The binder covers a patch of a DUF952 domain-containing protein from Sordariomycetes where helices meet loops. Leucine, phenylalanine and valine side chains offer a hydrophobic surface, with polar and charged groups alongside.

Target sequence: MVIPPPPSPLPEFVYKITLEAPPSPIPESYPLSELDQKDGFVHLSTSWQIPTTAGLFFQNELSFYLIKLRLANFDQASVKWDEVEDTNGCPHLYGNFGAKDVVDVKEFRREEGETWGEVFEKEEAKAWMV

Starting design, a minibinder of 72 residues: QLSPELSRRIRRRVARRPLSPDQREAFEKVLGGGDEIEEGEVGIKILRQAPSYKVAVSLVRLFFRAVREELQ

Predicted starting complex, target first:
Amino acid sequence: MVIPPPPSPLPEFVYKITLEAPPSPIPESYPLSELDQKDGFVHLSTSWQIPTTAGLFFQNELSFYLIKLRLANFDQASVKWDEVEDTNGCPHLYGNFGAKDVVDVKEFRREEGETWGEVFEKEEAKAWMV
Amino acid sequence: QLSPELSRRIRRRVARRPLSPDQREAFEKVLGGGDEIEEGEVGIKILRQAPSYKVAVSLVRLFFRAVREELQ
């Protein structure tokens, strides 16, 4: 099976999703999540994948955080774009990130009864997620 | 929380799918217990038990498809 090519054009930013507030200040080497340790790479997301991920996995969560990372900071050979259903490749970082890679951090919140899809259609969310 | 009857119907609908070995293992771990399904917890539970993110996404989507079909 041929590995699909990365998205074209490459996004400027990729995002780490966390349920808990990231350490403040962000350390030079970000602590690996349980999933990252299990899979052997850091799970990252593009802006267009985040609503899907939140909708699939965070149905009982009223908040979570996005850590915005500059993709060009990473050796592109270390970023593998794995095909997952209904996506244009999920970025998997074989390495780690830390404070030098972080552009911004934002908490996203929803009200009881509001979907994550509705949250990410708001203008503030769209403006922040490039 | 889904009723016991609806939970059983949803489990059966997912179990009928031609699941890969990895999907079936995760399915059994998360949904095989016979308990009433807490719909909002299924995604995170599958994510924790699946051998990979790819398997988690595919199985969660099959689950929500089964929910939609049973509620139609």
């Amino acid at each position: 099976m041929v590995i699909p090519p990365p998205p074209s054009p490459l996004p400027e930013f990729v995002y780490k999703i966390t349920l808990e507030a990231p350490p403040s200040p962000i350390p030079e080497s970000y602590p690996l999540s349980e999933l990252d340790q299990k899979d052997g790479f850091v799970h990252l997301s593009t802006s267009w994948q985040i609503p899907t991920t939140a909708g699939l996995f965070f149905q009982n969560e009223l908040s979570f955080y996005l850590i915005k990372l500059r993709l060009a900071n990473f050796d592109q050979a270390s970023v593998k774009w794995d095909e997952v259903e209904d996506t244009n490749g999920c970025p998997h970082l074989y390495g780690n990130f830390g404070a030098k890679d972080v552009v911004d951090v934002k908490e996203f919140r929803r009200e009881e009864g509001e979907t994550w899809g509705e949250v990410f259609e708001k203008e503030e969310a769209k403006a922040w997620m490039v | 929380q889904l009723s016991p009857e609806l939970s059983r119907r949803i489990r059966r609908r997912v179990a009928r799918r031609p699941l890969s070995p990895d999907q079936r293992e995760a399915f059994e771990k998360v949904l095989g217990g016979g308990d009433e399904i807490e719909e909002g917890e299924v995604g995170i539970k599958i994510l924790r038990q699946a051998p990979s993110y790819k398997v988690a996404v595919s199985l969660v989507r099959l689950f929500f498809r089964a929910v939609r079909e049973e509620l139609q």

Nothing here is measured: every structure and outcome is a computed prediction.

At the start, the binder's L47 in helix 3 and Y53, A56, V57 and V60 in helix 4 gather around target F57. Each variant is made from, and compared with, the working design, the best so far. Target residues are labelled as such; all others belong to the binder.

## Variant 1: G43Y

Does G43Y make this design a weaker binder of the target?

Result: Yes, it is predicted to be far weaker. G43, in helix 3, grazes target L56 and F57, and with tyrosine there the binder has no reliable placement. The helix probably lies too close to the target to admit a ring. Glycine stays.

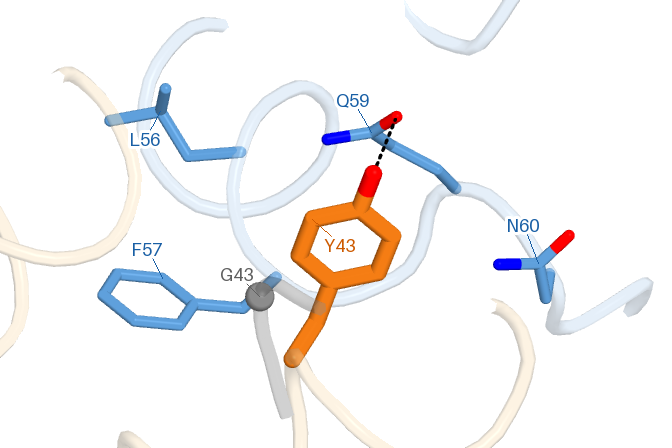
G43Y with the old residue in gray, the new side chain in orange, and target L56, F57, Q59 and N60 in blue. Each close-up shows one of several predicted models, with close polar atoms joined by dashes; the text follows the consensus of the predictions, so the two can differ.

## Variant 2: G40Q

Assuming the G40Q variant were built, would it beat the working design at binding?

Result: Probably not; it is expected to fall far short. G40, a turn earlier in helix 3, lightly meets target Q59 and N60. Glutamine leaves the binding mode uncertain, perhaps because its side chain pushes the helix off this target loop.

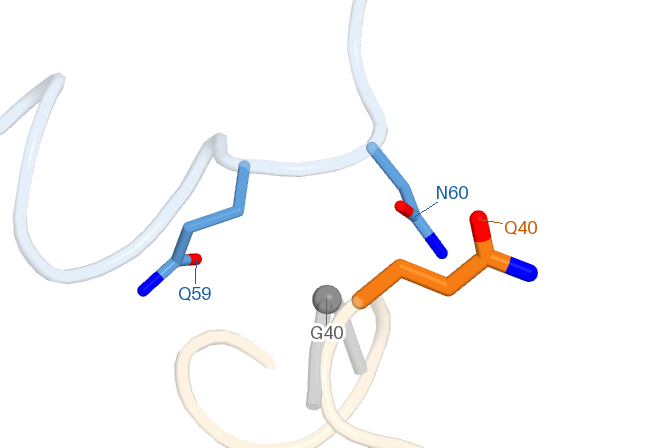
G40Q laid onto the earlier design's pose, with target Q59 and N60.

## Variant 3: G43A

How would you characterise the impact of G43A on the bound state?

Result: The modelled bound state is destabilised. The cost is smaller than with tyrosine, but again no dependable complex emerges. Even a methyl group seems too much beside target L56 and F57, although alanine ordinarily suits a helix better than glycine.

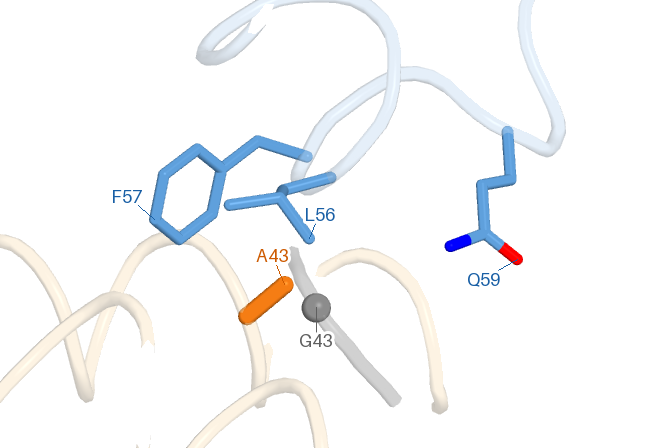
G43A beside target L56, F57 and Q59.

## Variant 4: S58N

Does S58N weaken binding?

Result: Yes, predicted binding is weaker. S58, in helix 4, has no lasting contact with the target, yet the asparagine variant cannot be placed with confidence. The contacts do not explain this; asparagine's poor fit in helices is one possibility.

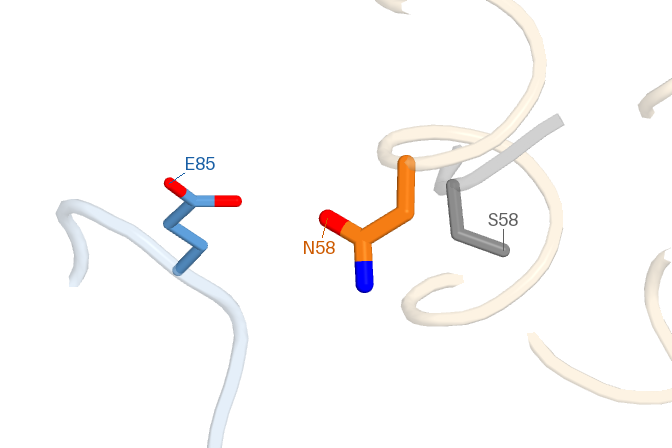
S58N with target E85.

## Variant 5: L47M

Would an L47M variant, once built, outbind the working design?

Result: Probably not; it is predicted to trail by a wide margin. L47 rests against target F57, and methionine yields no convincing complex. Both are hydrophobic, so shape probably matters: a flexible, unbranched chain may not reproduce leucine's fit against the ring.

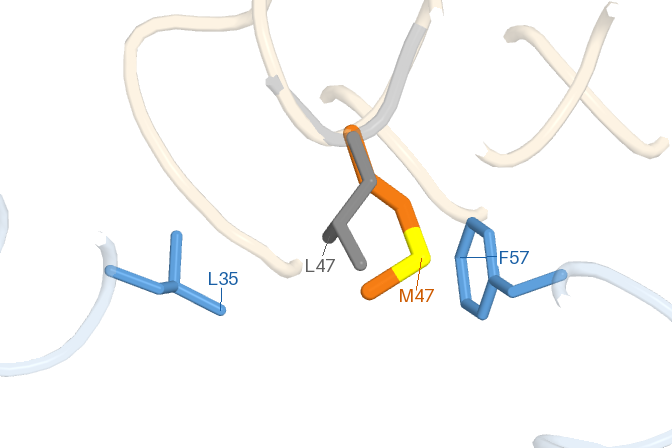
L47M laid onto the earlier design's pose, with target L35 and F57.

## Variant 6: R48W

What does R48W do to the bound state?

Result: Its computed stability is about the same. R48, in helix 3, makes a backbone hydrogen bond with target K38, whereas tryptophan lies against target L35 and H43. The binder shifts, bringing E39 into packing and hydrogen bonding with target N60, and L47 against target T53. This looks like an even trade, and arginine stays.

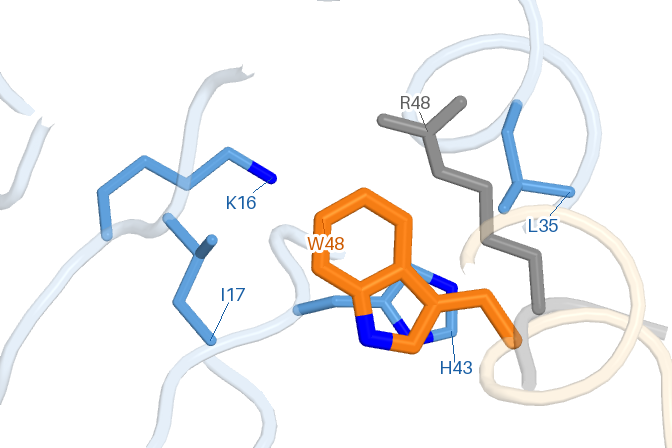
R48W, with the old binder laid onto the new pose, near target K16, I17, L35 and H43.

## Variant 7: K54I

Does K54I make the design a weaker binder?

Result: Yes, far weaker in the prediction. K54, in helix 4, only brushes target E83, but isoleucine leaves the binder without a settled position. So light a contact hardly explains the loss. Lysine's positive charge may complement this acidic loop, where a rigid, branched hydrocarbon offers no such attraction.

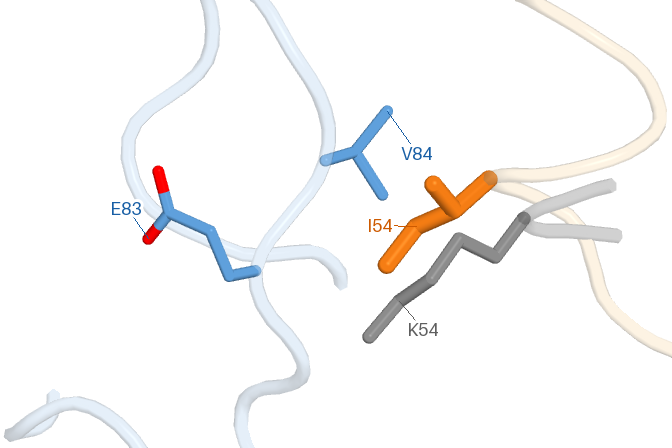
K54I beside target E83 and V84.

## Variant 8: S52A

If the S52A variant were made, would it beat the working design?

Result: Probably not; it is expected to fall short. S52, in the loop before helix 4, skims target D39, and the alanine variant has no trustworthy pose. Serine often caps the start of a helix, so losing its hydroxyl may disturb the binder's own shape.

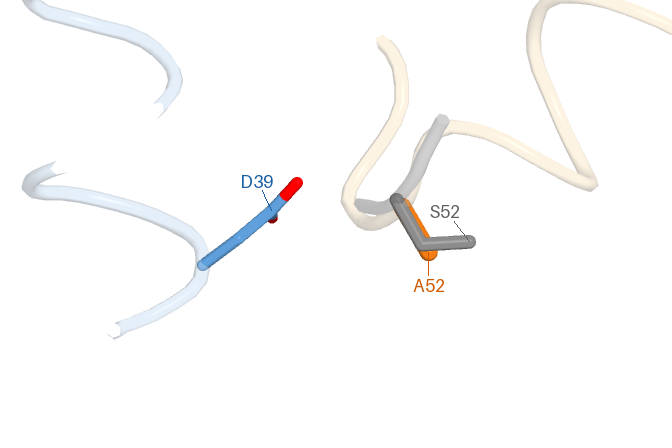
S52A laid onto the earlier design's pose, with target D39.

## Variant 9: F64I

How does F64I affect the bound state?

Result: Its predicted stability is essentially unaltered. F64, in helix 4, leans on target Q59. Isoleucine makes only glancing contact with target L56 and Q59, while Y53 gains packing against target L35. The ring appears replaceable, but the mutation is not carried forward.

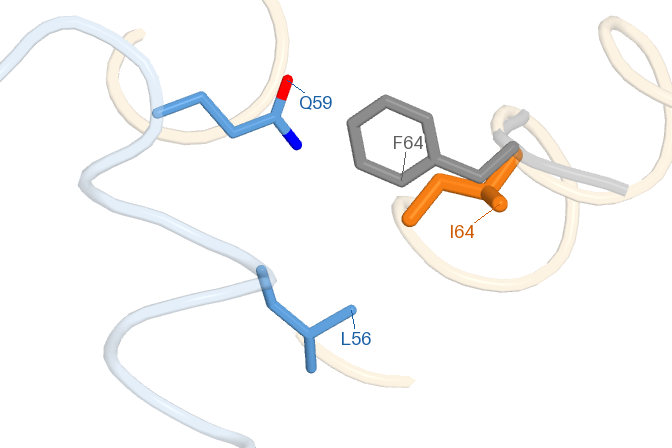
F64I beside target L56 and Q59.

## Variant 10: R61N

Does R61N loosen the binder's hold on the target?

Result: Yes, the predicted hold is far weaker. R61, in helix 4, lies against target E85 and forms a salt bridge with it. With asparagine, no clear binding mode remains. A short, neutral side chain probably lacks both the reach and the charge to engage that glutamate.

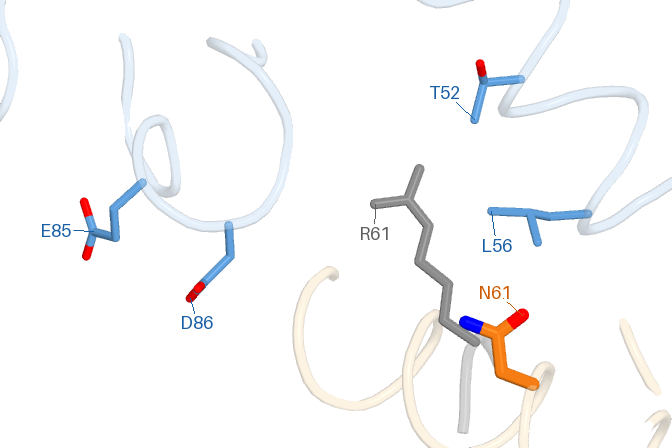
R61N with target T52, L56, E85 and D86.

## Variant 11: F64A

Assuming F64A were built, would it bind better than the working design?

Result: Probably not; they are predicted to be about even. Alanine gives up the packing against target Q59 and makes no persistent contact of its own, which suggests that the ring contributes little overall. The working design is unchanged.

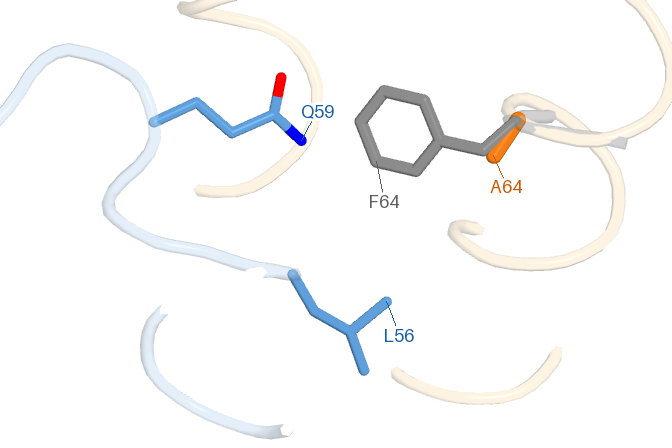
F64A beside target L56 and Q59.

## Variant 12: F64Q

How would you characterise the impact of F64Q on the bound state?

Result: The modelled bound state is stabilised. Glutamine exchanges packing against target Q59 for a hydrogen bond to the backbone of target G55. Elsewhere, Y53 gains packing with target L35 and a backbone hydrogen bond with target D39, and V57 meets target E85. The amide probably helps by making a bond that the side chains of phenylalanine, isoleucine and alanine cannot. F64Q enters the working design.

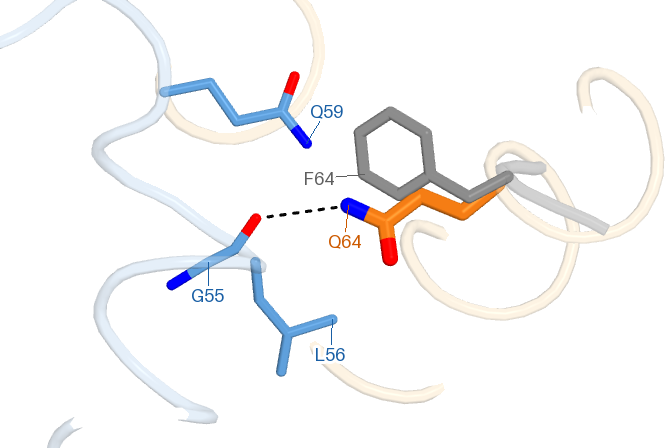
F64Q beside target G55, L56 and Q59.

## Variant 13: S52Q+R61E

Does S52Q+R61E make this a weaker binder?

Result: Yes, it is predicted to be much weaker. In the working design, S52 grazes target L35 and D39, while R61 packs against target E85 and hydrogen bonds to its backbone. The variant cannot be reliably placed. Repulsion between the new glutamate and target E85 is plausible, but neither mutation is tested alone.

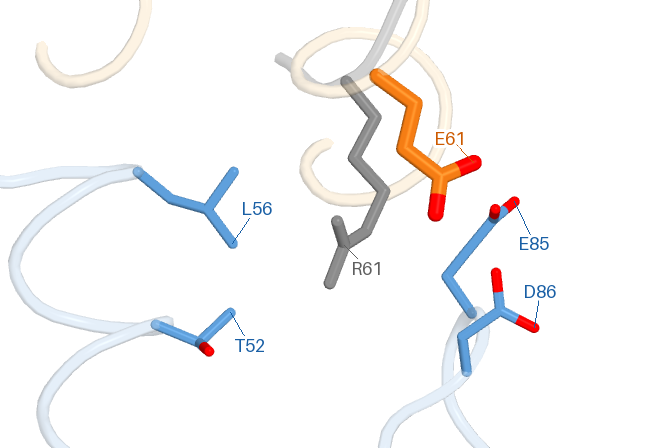
R61E laid onto the earlier design's pose, with target T52, L56, E85 and D86.

## Variant 14: I44V

Would an I44V variant beat the working design at binding?

Result: Probably not; it is computed to fall short. I44, in helix 3, just reaches target L19, F57 and F58; valine keeps only a faint contact with target F57. Hydrogen bonds also disappear, from E41 to target N60 and from R61 and Q64 to the backbones of target E85 and G55. The shorter side chain may underfill this hydrophobic patch and unsettle the wider interface.

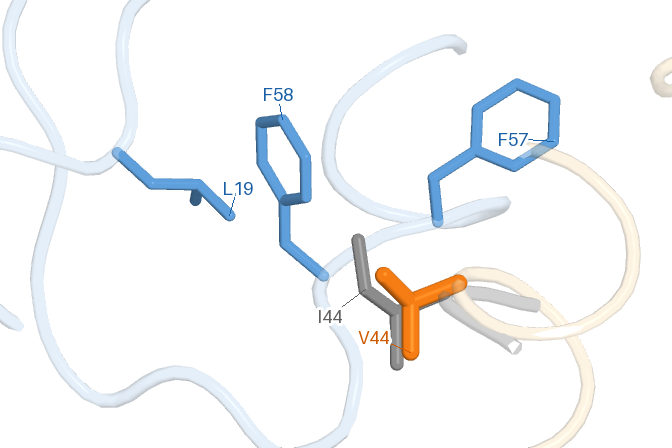
I44V beside target L19, F57 and F58.

## Variant 15: E41L+R61Q

What is the effect of E41L+R61Q on the bound state?

Result: It is strongly destabilised in the prediction. E41, in helix 3, packs and hydrogen bonds with target N60, as R61 does with target E85. With both replaced, the binder finds no definite position. The blame cannot be divided, although the outcome fits the earlier cost of replacing R61 alone.

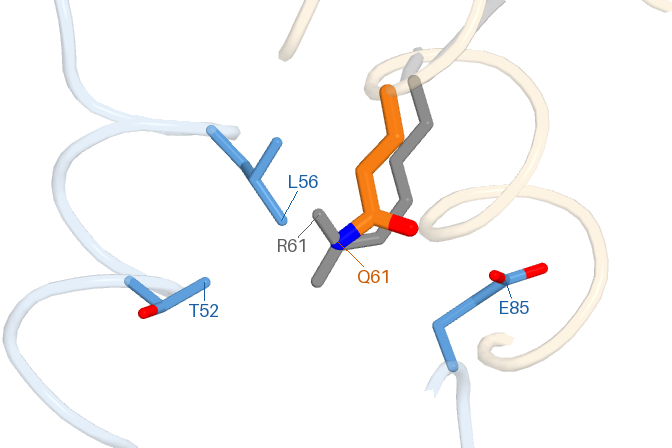
R61Q with target T52, L56 and E85.

## Variant 16: I44L

Does I44L make the design a weaker binder?

Result: No, it is predicted to be a stronger one. Where isoleucine only skims the surface, leucine packs against target L19, and its backbone hydrogen bonds with that of target F57. E41 loses its packing and hydrogen bond with target N60. Leucine branches farther from the backbone than isoleucine or valine, which probably suits the helix and carries its bulk toward the target. I44L is carried forward.

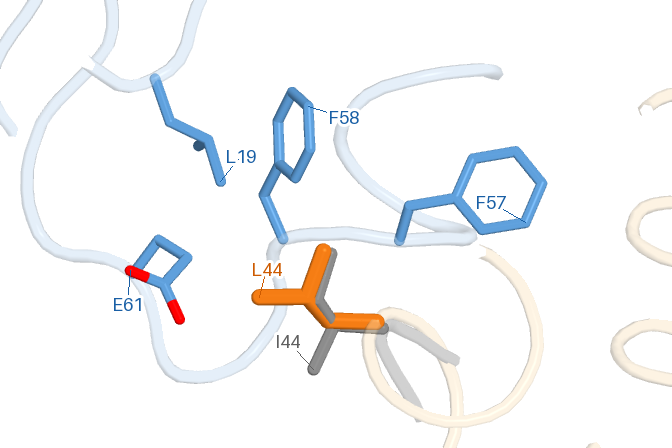
I44L with target L19, F57, F58 and E61.

## Variant 17: E39K

If E39K were built, would it outbind the working design?

Result: Probably not; the two are expected to be level. At this helix 3 position, glutamate and lysine alike only brush target Q59. A neutral partner and so light a contact may explain why reversing the charge matters little. Glutamate stays.

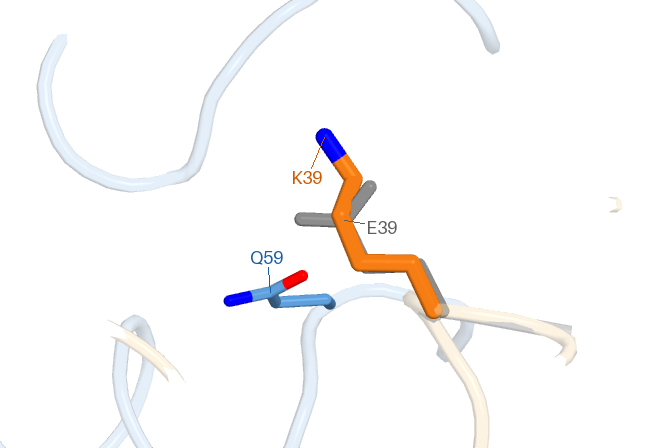
E39K beside target Q59.

## Variant 18: D35E+E41A

How would you describe the impact of D35E+E41A on the bound state?

Result: The computed bound state is stabilised. Loop position 35 has no consistent target contact before or after, and alanine at 41 grazes target N60 just as glutamate does. The gains lie elsewhere: E38 hydrogen bonds to target N60, and K54 packs against target V84. A small adjustment around the start of helix 3 may be responsible, but neither mutation can be credited alone. Both join the working design.

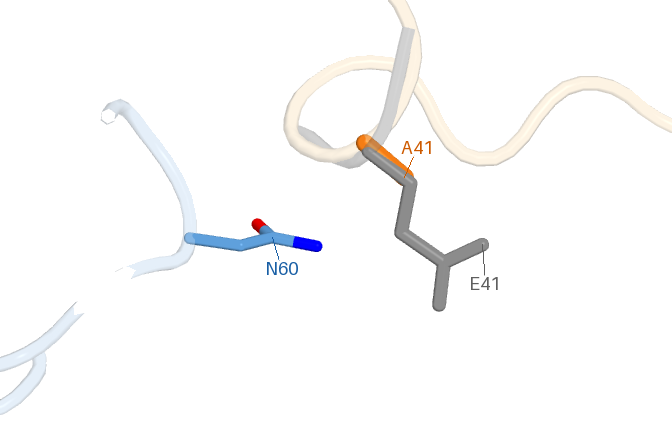
E41A beside target N60.

## Variant 19: Q64Y

Does Q64Y weaken binding to the target?

Result: Yes, modelled binding is weaker. Q64 hydrogen bonds to the backbone of target G55 and rests against target L56; tyrosine bonds to target Q59 instead. A bond to a flexible side chain may be worth less than glutamine's fit against the backbone. Glutamine stays.

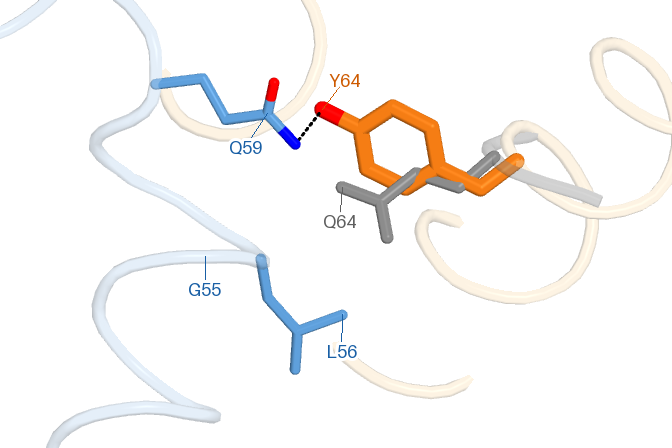
Q64Y beside target G55, L56 and Q59.

## What this target wants

The best design overall carries D35E+E41A+I44L+F64Q and is predicted to bind far better than the start.

Final sequence: QLSPELSRRIRRRVARRPLSPDQREAFEKVLGGGEEIEEGAVGLKILRQAPSYKVAVSLVRLFQRAVREELQ

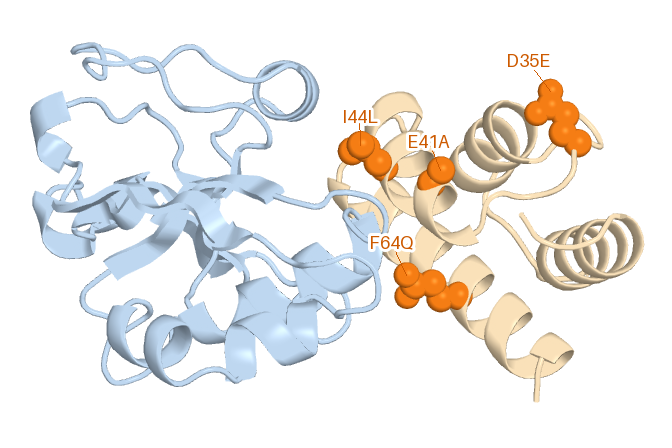
The final complex, with the target pale blue, the binder pale orange and the side chains that differ from the start as orange spheres.

The predictions favor a closely fitted hydrophobic core around target F57, made by L47, Y53, A56, V57 and V60. Of these only L47 is varied, and leucine is strongly preferred to methionine. Leucine also suits position 44 better than isoleucine or valine, packing against target L19 and F58 in the final complex. Glycine is favored at 40 and 43, where helix 3 runs close to the target, and G40 ends up hydrogen bonded to target N60, backbone to backbone.

Around this core, the predictions favor arginine at 61 for a salt bridge with target E85, glutamine at 64 for the backbone of target G55, and lysine at 54 beside target E83 and V84. E38 engages target N60, with D35E+E41A favored as a pair, while R48 and A50 make backbone hydrogen bonds with target K38. Position 39 tolerates lysine and position 48 tryptophan, without gain. The changes the predictions advise against are adding side chains at 40 or 43, shortening 44, removing the positive charge at 54 or 61, and replacing the serines at 52 and 58 with the residues tried here.